The target is a DUF3572 domain-containing protein from Thalassospira.

Target sequence: MNKDAAETLAIRAIAHIAGDEELLQGLIAQTGMGLDDLKAGIGSNEVQCGALEFLLSHEPFLMRFVEDSDYAPEDPARAQIVLSGAPIWQD

Starting minibinder sequence: SDKEVAELLIIIIKQLLKRKESPAAYIVRLLRRIHRKGSRGILRRVLRWLRRNAPPIYREYLRSAAQ

Computed backbone of the complex, before any changes:
Amino acid sequence: MNKDAAETLAIRAIAHIAGDEELLQGLIAQTGMGLDDLKAGIGSNEVQCGALEFLLSHEPFLMRFVEDSDYAPEDPARAQIVLSGAPIWQD
Amino acid sequence: SDKEVAELLIIIIKQLLKRKESPAAYIVRLLRRIHRKGSRGILRRVLRWLRRNAPPIYREYLRSAAQ
Repeated sequence: MNKDAAETLAIRAIAHIAGDEELLQGLIAQTGMGLDDLKAGIGSNEVQCGALEFLLSHEPFLMRFVEDSDYAPEDPARAQIVLSGAPIWQD
Repeated sequence: SDKEVAELLIIIIKQLLKRKESPAAYIVRLLRRIHRKGSRGILRRVLRWLRRNAPPIYREYLRSAAQ
């Protein structure tokens, strides 16, 4: 999975969460990020990785996302590795 | 609040529209999830924005809802 695909998956994950009141409240509770933080940081690795971590740590929510998005069950974890594995040292 | 969530979703949609492999179909699916899992107020606000700013996607959502 390339970086553009990983970022796209992460943004779709955030969209999935934001469109579901239960998931959005769960993300806010787990990360401490408010709606203003999410709005400001939607393109940042911090917000994107936070959303992926939220889904990956809650298997039922992860499964709903992959079913609704037609991604493979392993794709969110692959995307998180790509986004985390692209630190400032890797360019 | 419905207003703040709708603003977040609009920002997300703007980001998705910048992606080469994020076609209208994904945004239409998002709108259908909001219809099921969100509030009517959120959906109305997002649709109002789409009608003005991305009319083809707005029309595609209406077509899918009529099917």

All structures and binding effects described here are predicted by computation, and none has been measured.

The first step, L30R, replaces a leucine in the binder's second helix that rests against target A15. The mutation is predicted to be neutral. Arginine keeps that contact and adds a hydrogen bond to target H16 and a salt bridge to target D68, but binder R33 loses its own bond to H16, so the gains may be offset. The starting design remains the reference, the best design so far, on which each mutation is made.

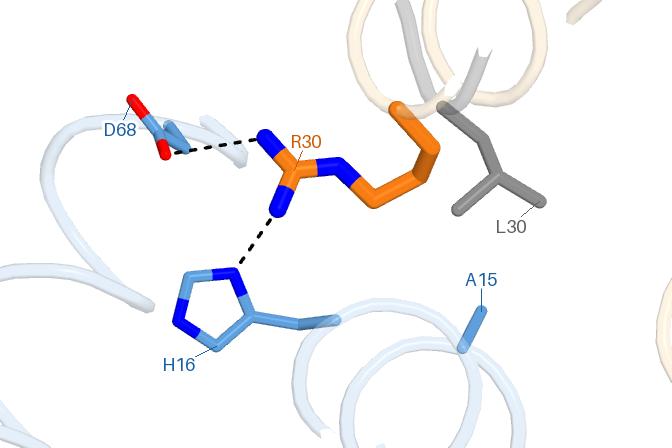
L30R beside target A15, H16 and D68, with the old side chain in gray, the new one in orange and target residues in blue. Only one of the repeated predictions is pictured each time, with dashes for its possible hydrogen bonds; the text follows the consensus of the predictions, so the two can differ.

R19S shortens an arginine in the binder's loop that forms salt bridges with target D4 and E7. Predicted affinity is essentially unchanged. Serine only grazes target T8, while binder E21 trades a backbone hydrogen bond to target R12 for a salt bridge, perhaps making up for the lost charge pairs.

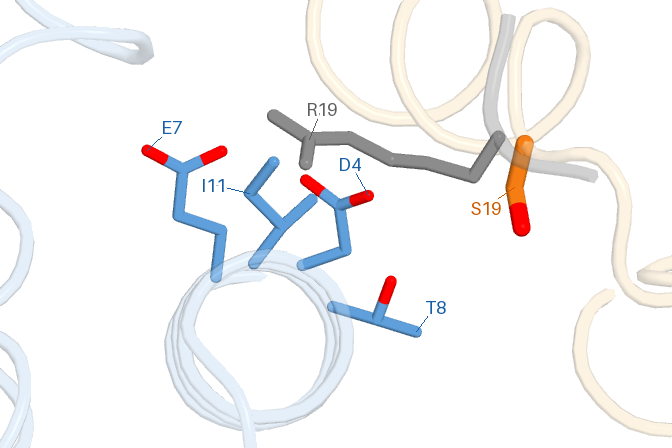
R19S with target D4, E7, T8 and I11.

In the second helix, R33K alters an arginine that lies against target H16 and hydrogen-bonds to it. The variant ranks level with the reference. Lysine bonds to both the side chain and backbone of H16 and touches target G19, so it appears able to fill the same role.

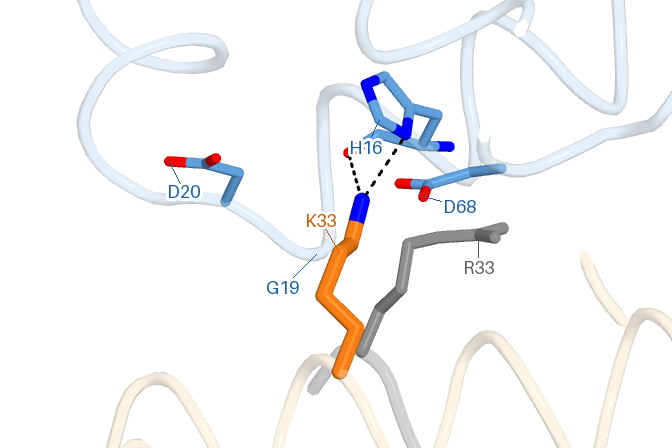
R33K among target H16, G19, D20 and D68.

Binder K37 contacts target D20 but also sits near the like charge of target R64. Its mutation to threonine, K37T, is predicted to be harmless. The D20 contact survives, and the lack of benefit from removing the charge suggests that any repulsion is minor.

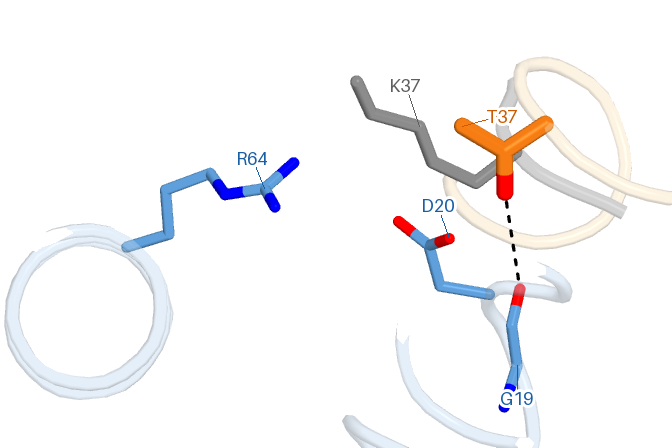
K37T near target G19, D20 and R64.

R33N puts a short, neutral amide in place of the arginine bonded to target H16. It comes out even in the prediction. Asparagine hydrogen-bonds to target D68 instead, and binder K37 gains a salt bridge to target D20, suggesting that this polar patch offers interchangeable partners.

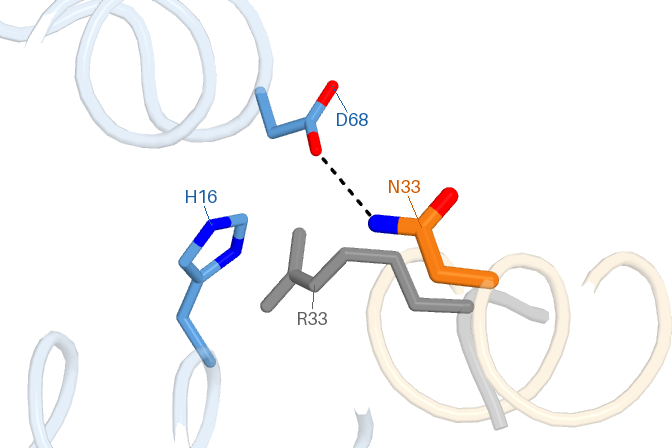
R33N with target H16 and D68.

R19P returns to the loop arginine that pairs with target D4 and E7. Predicted affinity is far lower, and the variant cannot be placed reliably on the target. Since serine gives up the same salt bridges without penalty, the likelier cause is proline itself, which restricts the backbone and lacks an amide hydrogen.

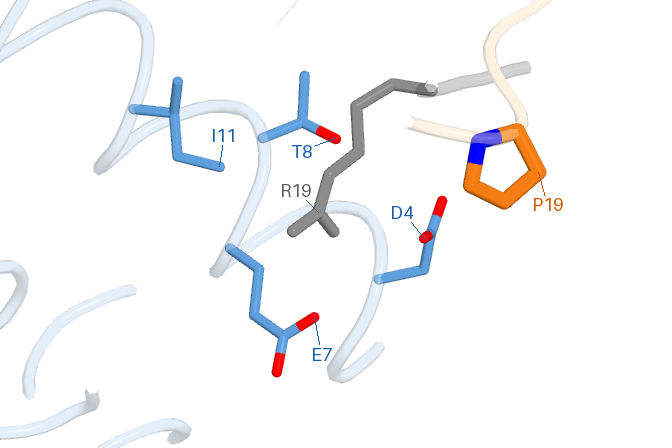
R19P, laid onto the earlier design's pose, with target D4, E7, T8 and I11.

E21N removes the charge from a loop residue that makes a backbone hydrogen bond to target R12. The rank hardly moves. Asparagine preserves the bond, as might be expected of an interaction that does not rely on the binder's side chain.

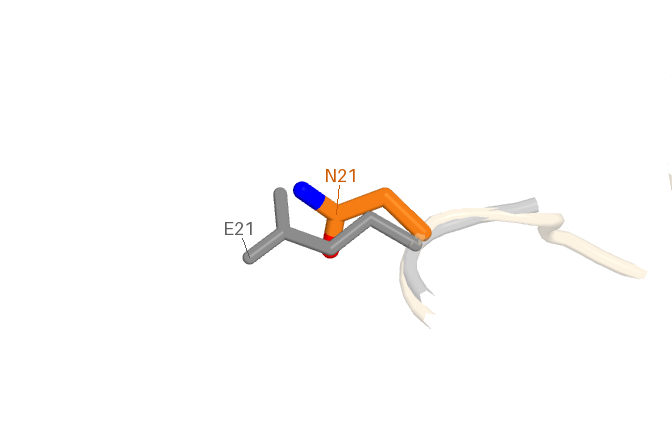
E21N, with no target residue close enough to be drawn.

With R19A, a methyl group replaces the side chain that bridges to target D4 and E7. This step is predicted to be neutral. Alanine scarcely reaches target T8, and binder E21 loses its backbone bond to target R12. The result supports the view that position 19 is more sensitive to backbone geometry than to charge.

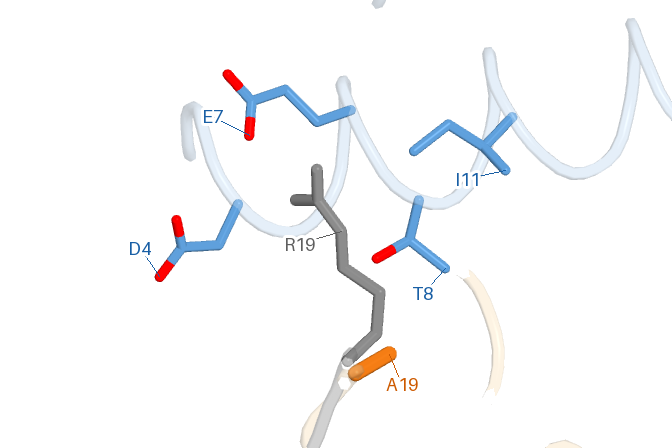
R19A beside target D4, E7, T8 and I11.

In the binder's first helix, V5M lengthens a side chain that touches target L24. The variant ranks alongside the reference, which is still the starting design. Methionine reaches target L35 as well as L24, but the extra nonpolar contact seems to add little.

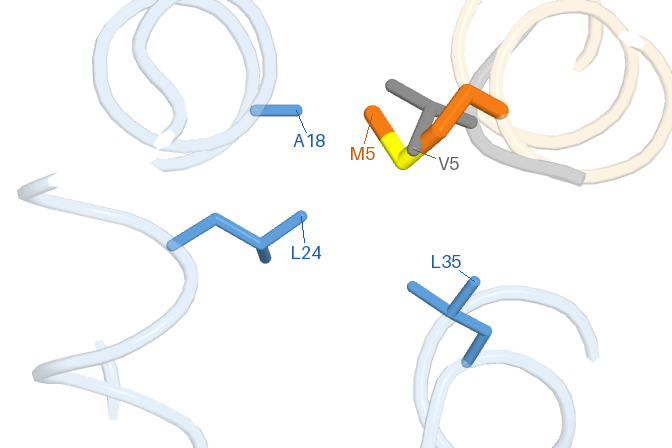
V5M with target A18, L24 and L35.

I12A trims a first-helix isoleucine lodged against target I14, A15 and I42. Predicted affinity is higher, and the variant becomes the reference. Alanine retains only the A15 contact, yet binder L9 now reaches target A15 and G19. A smaller residue plausibly lets the helix settle more comfortably against the target, outweighing the contacts that isoleucine supplied.

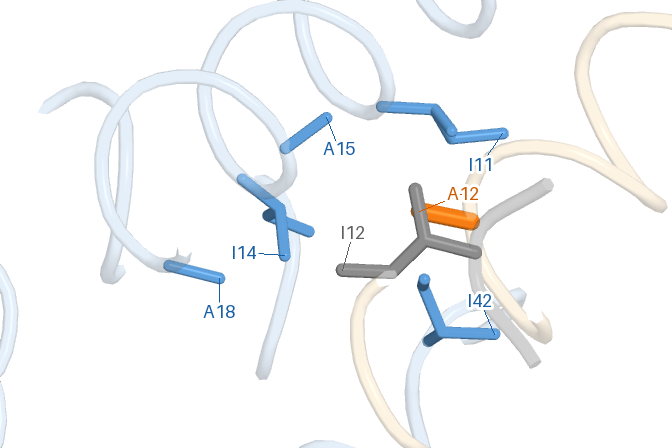
I12A among target I11, I14, A15, A18 and I42.

On this background, L30D introduces a carboxylate where leucine covers target A15. The mutation is predicted to be deleterious and is not kept. Aspartate makes only marginal contact with target A15 and H16, and binder Y26 loses its bond to the target R12 backbone and its contact with target S69. Arginine, tolerated here earlier, has a long aliphatic stem that can cover A15, which a short acid probably cannot.

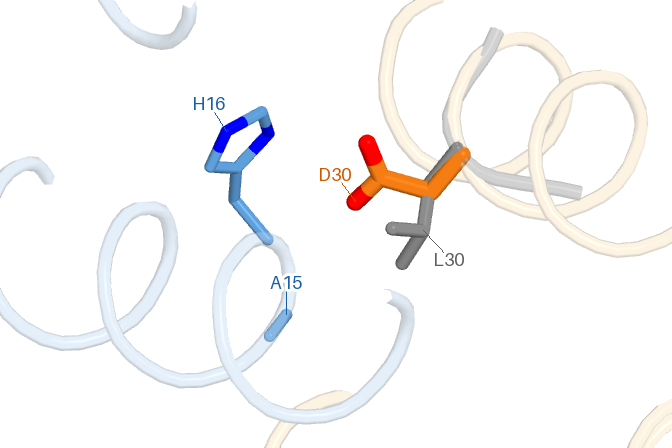
L30D next to target A15 and H16.

R33K is now tested with I12A present, where the arginine hydrogen-bonds to the side chain and backbone of target H16 and forms salt bridges with target D20 and D68. The prediction puts it neither ahead nor behind. Lysine keeps the hydrogen bonds but not the salt bridges, implying that the latter contribute little.

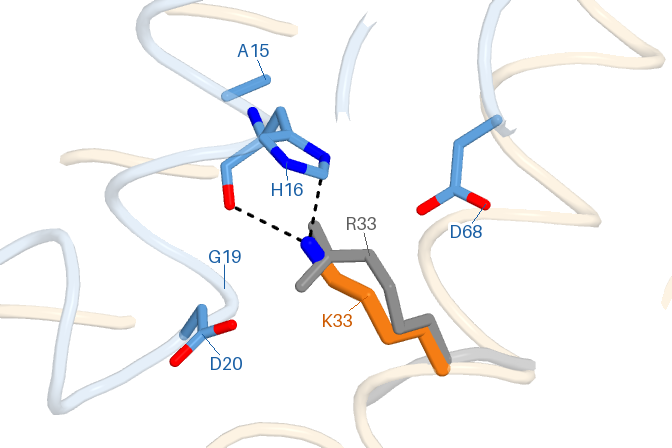
R33K with target A15, H16, G19, D20 and D68.

Y26F removes the hydroxyl from a second-helix tyrosine that leans on target R12 and S69 and hydrogen-bonds to the R12 backbone. The variant comes out ahead in the prediction, and Y26F joins I12A in the reference. Phenylalanine gives up the hydrogen bond but retains both neighbors and also meets target A15. The ring may fit this partly nonpolar site better without a polar group to accommodate.

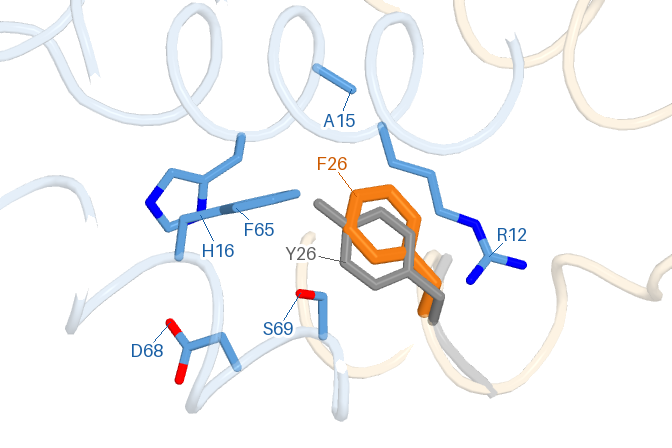
Y26F among target R12, A15, H16, F65, D68 and S69.

L8Y places an aromatic ring in the first helix, where leucine sits between target A18, L38 and K39. It is predicted to be strongly harmful and is discarded. No dependable bound structure emerges, so the new contacts are unknown, but tyrosine may be too bulky or too polar for the space that leucine fills.

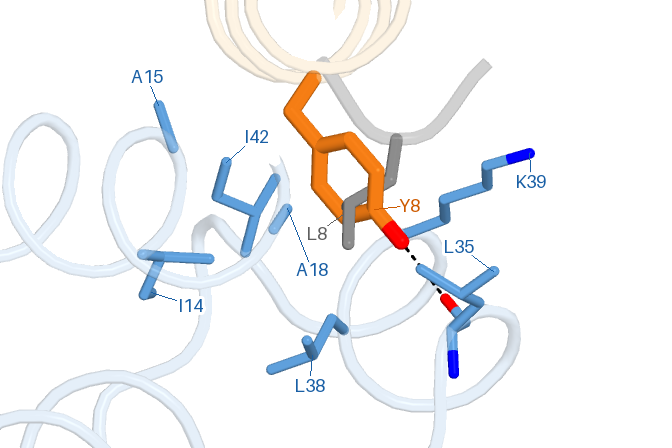
L8Y with target I14, A15, A18, L35, L38, K39 and I42.

S22D adds a negative charge to the loop, at a serine that only brushes target R12. The variant ranks higher and is carried forward as the reference. D22 makes a backbone hydrogen bond to R12, while binder E21 draws against R12 and binder R19 against target E7. Aspartate may steady the loop in a favorable shape, and its charge complements the nearby target arginine, although it forms no salt bridge.

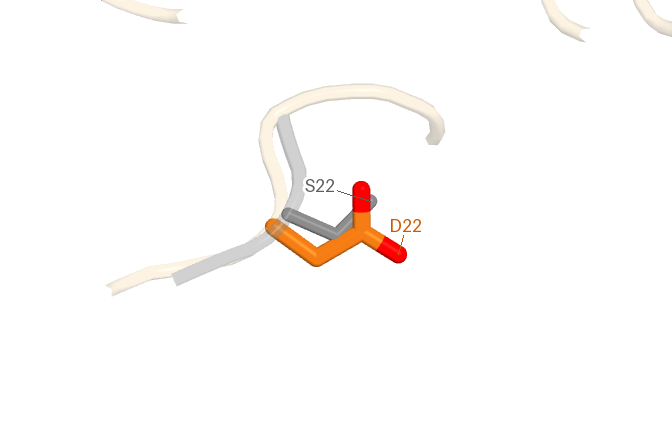
S22D, with no target residue near enough to be shown.

Q15E turns a first-helix glutamine that touches target I11 into an acid. Predicted affinity stays about the same, and the reference is retained. Glutamate contacts target I11 and I42, while binder E7 loses its packing against target K39. The similar shape of the two side chains probably matters more than their charge.

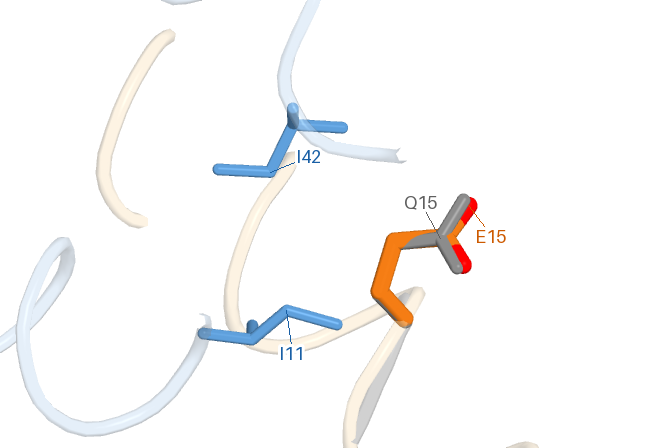
Q15E beside target I11 and I42.

E4D shortens a first-helix glutamate that touches target L35 and pairs with target K39, close to the like charge of target D36. The mutation is predicted to be neutral and is not adopted. Aspartate keeps the salt bridge while withdrawing from both L35 and D36, so lost packing and reduced repulsion may cancel.

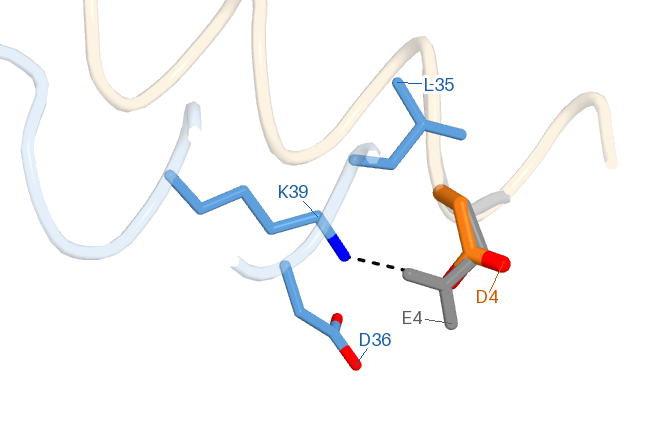
E4D with target L35, D36 and K39.

The best design of the series is I12A+Y26F+S22D, which ranks far higher than the start and has a confidently predicted interface.

Final sequence: SDKEVAELLIIAIKQLLKRKEDPAAFIVRLLRRIHRKGSRGILRRVLRWLRRNAPPIYREYLRSAAQ

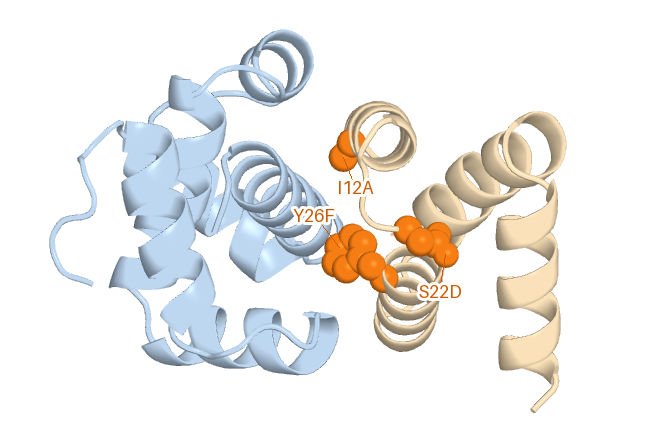
The whole final complex, with the target in pale blue, the binder in pale orange and the side chains that differ from the start as orange spheres.

Taken together, the predictions favor a closely fitted nonpolar center around target A15 and A18, formed by binder L8, L9, A12, F26 and L30. Position 12 does better with small alanine than with isoleucine, and position 26 with an aromatic ring lacking the hydroxyl. Leucine suits position 8, while position 30 appears to need enough aliphatic length to cover target A15. Binder I11 and L16 extend this surface toward target I42 and I11, respectively, though they, like binder L9, are untested.

Around that center, the predictions favor aspartate at binder position 22, next to target R12. Binder positions 4, 5, 15, 19, 21, 33 and 37 each accept other side chains, and adding or removing a salt bridge at the periphery seldom changes predicted affinity. The changes to avoid in the binder are a large polar ring at position 8, a short acid at position 30 and proline at position 19.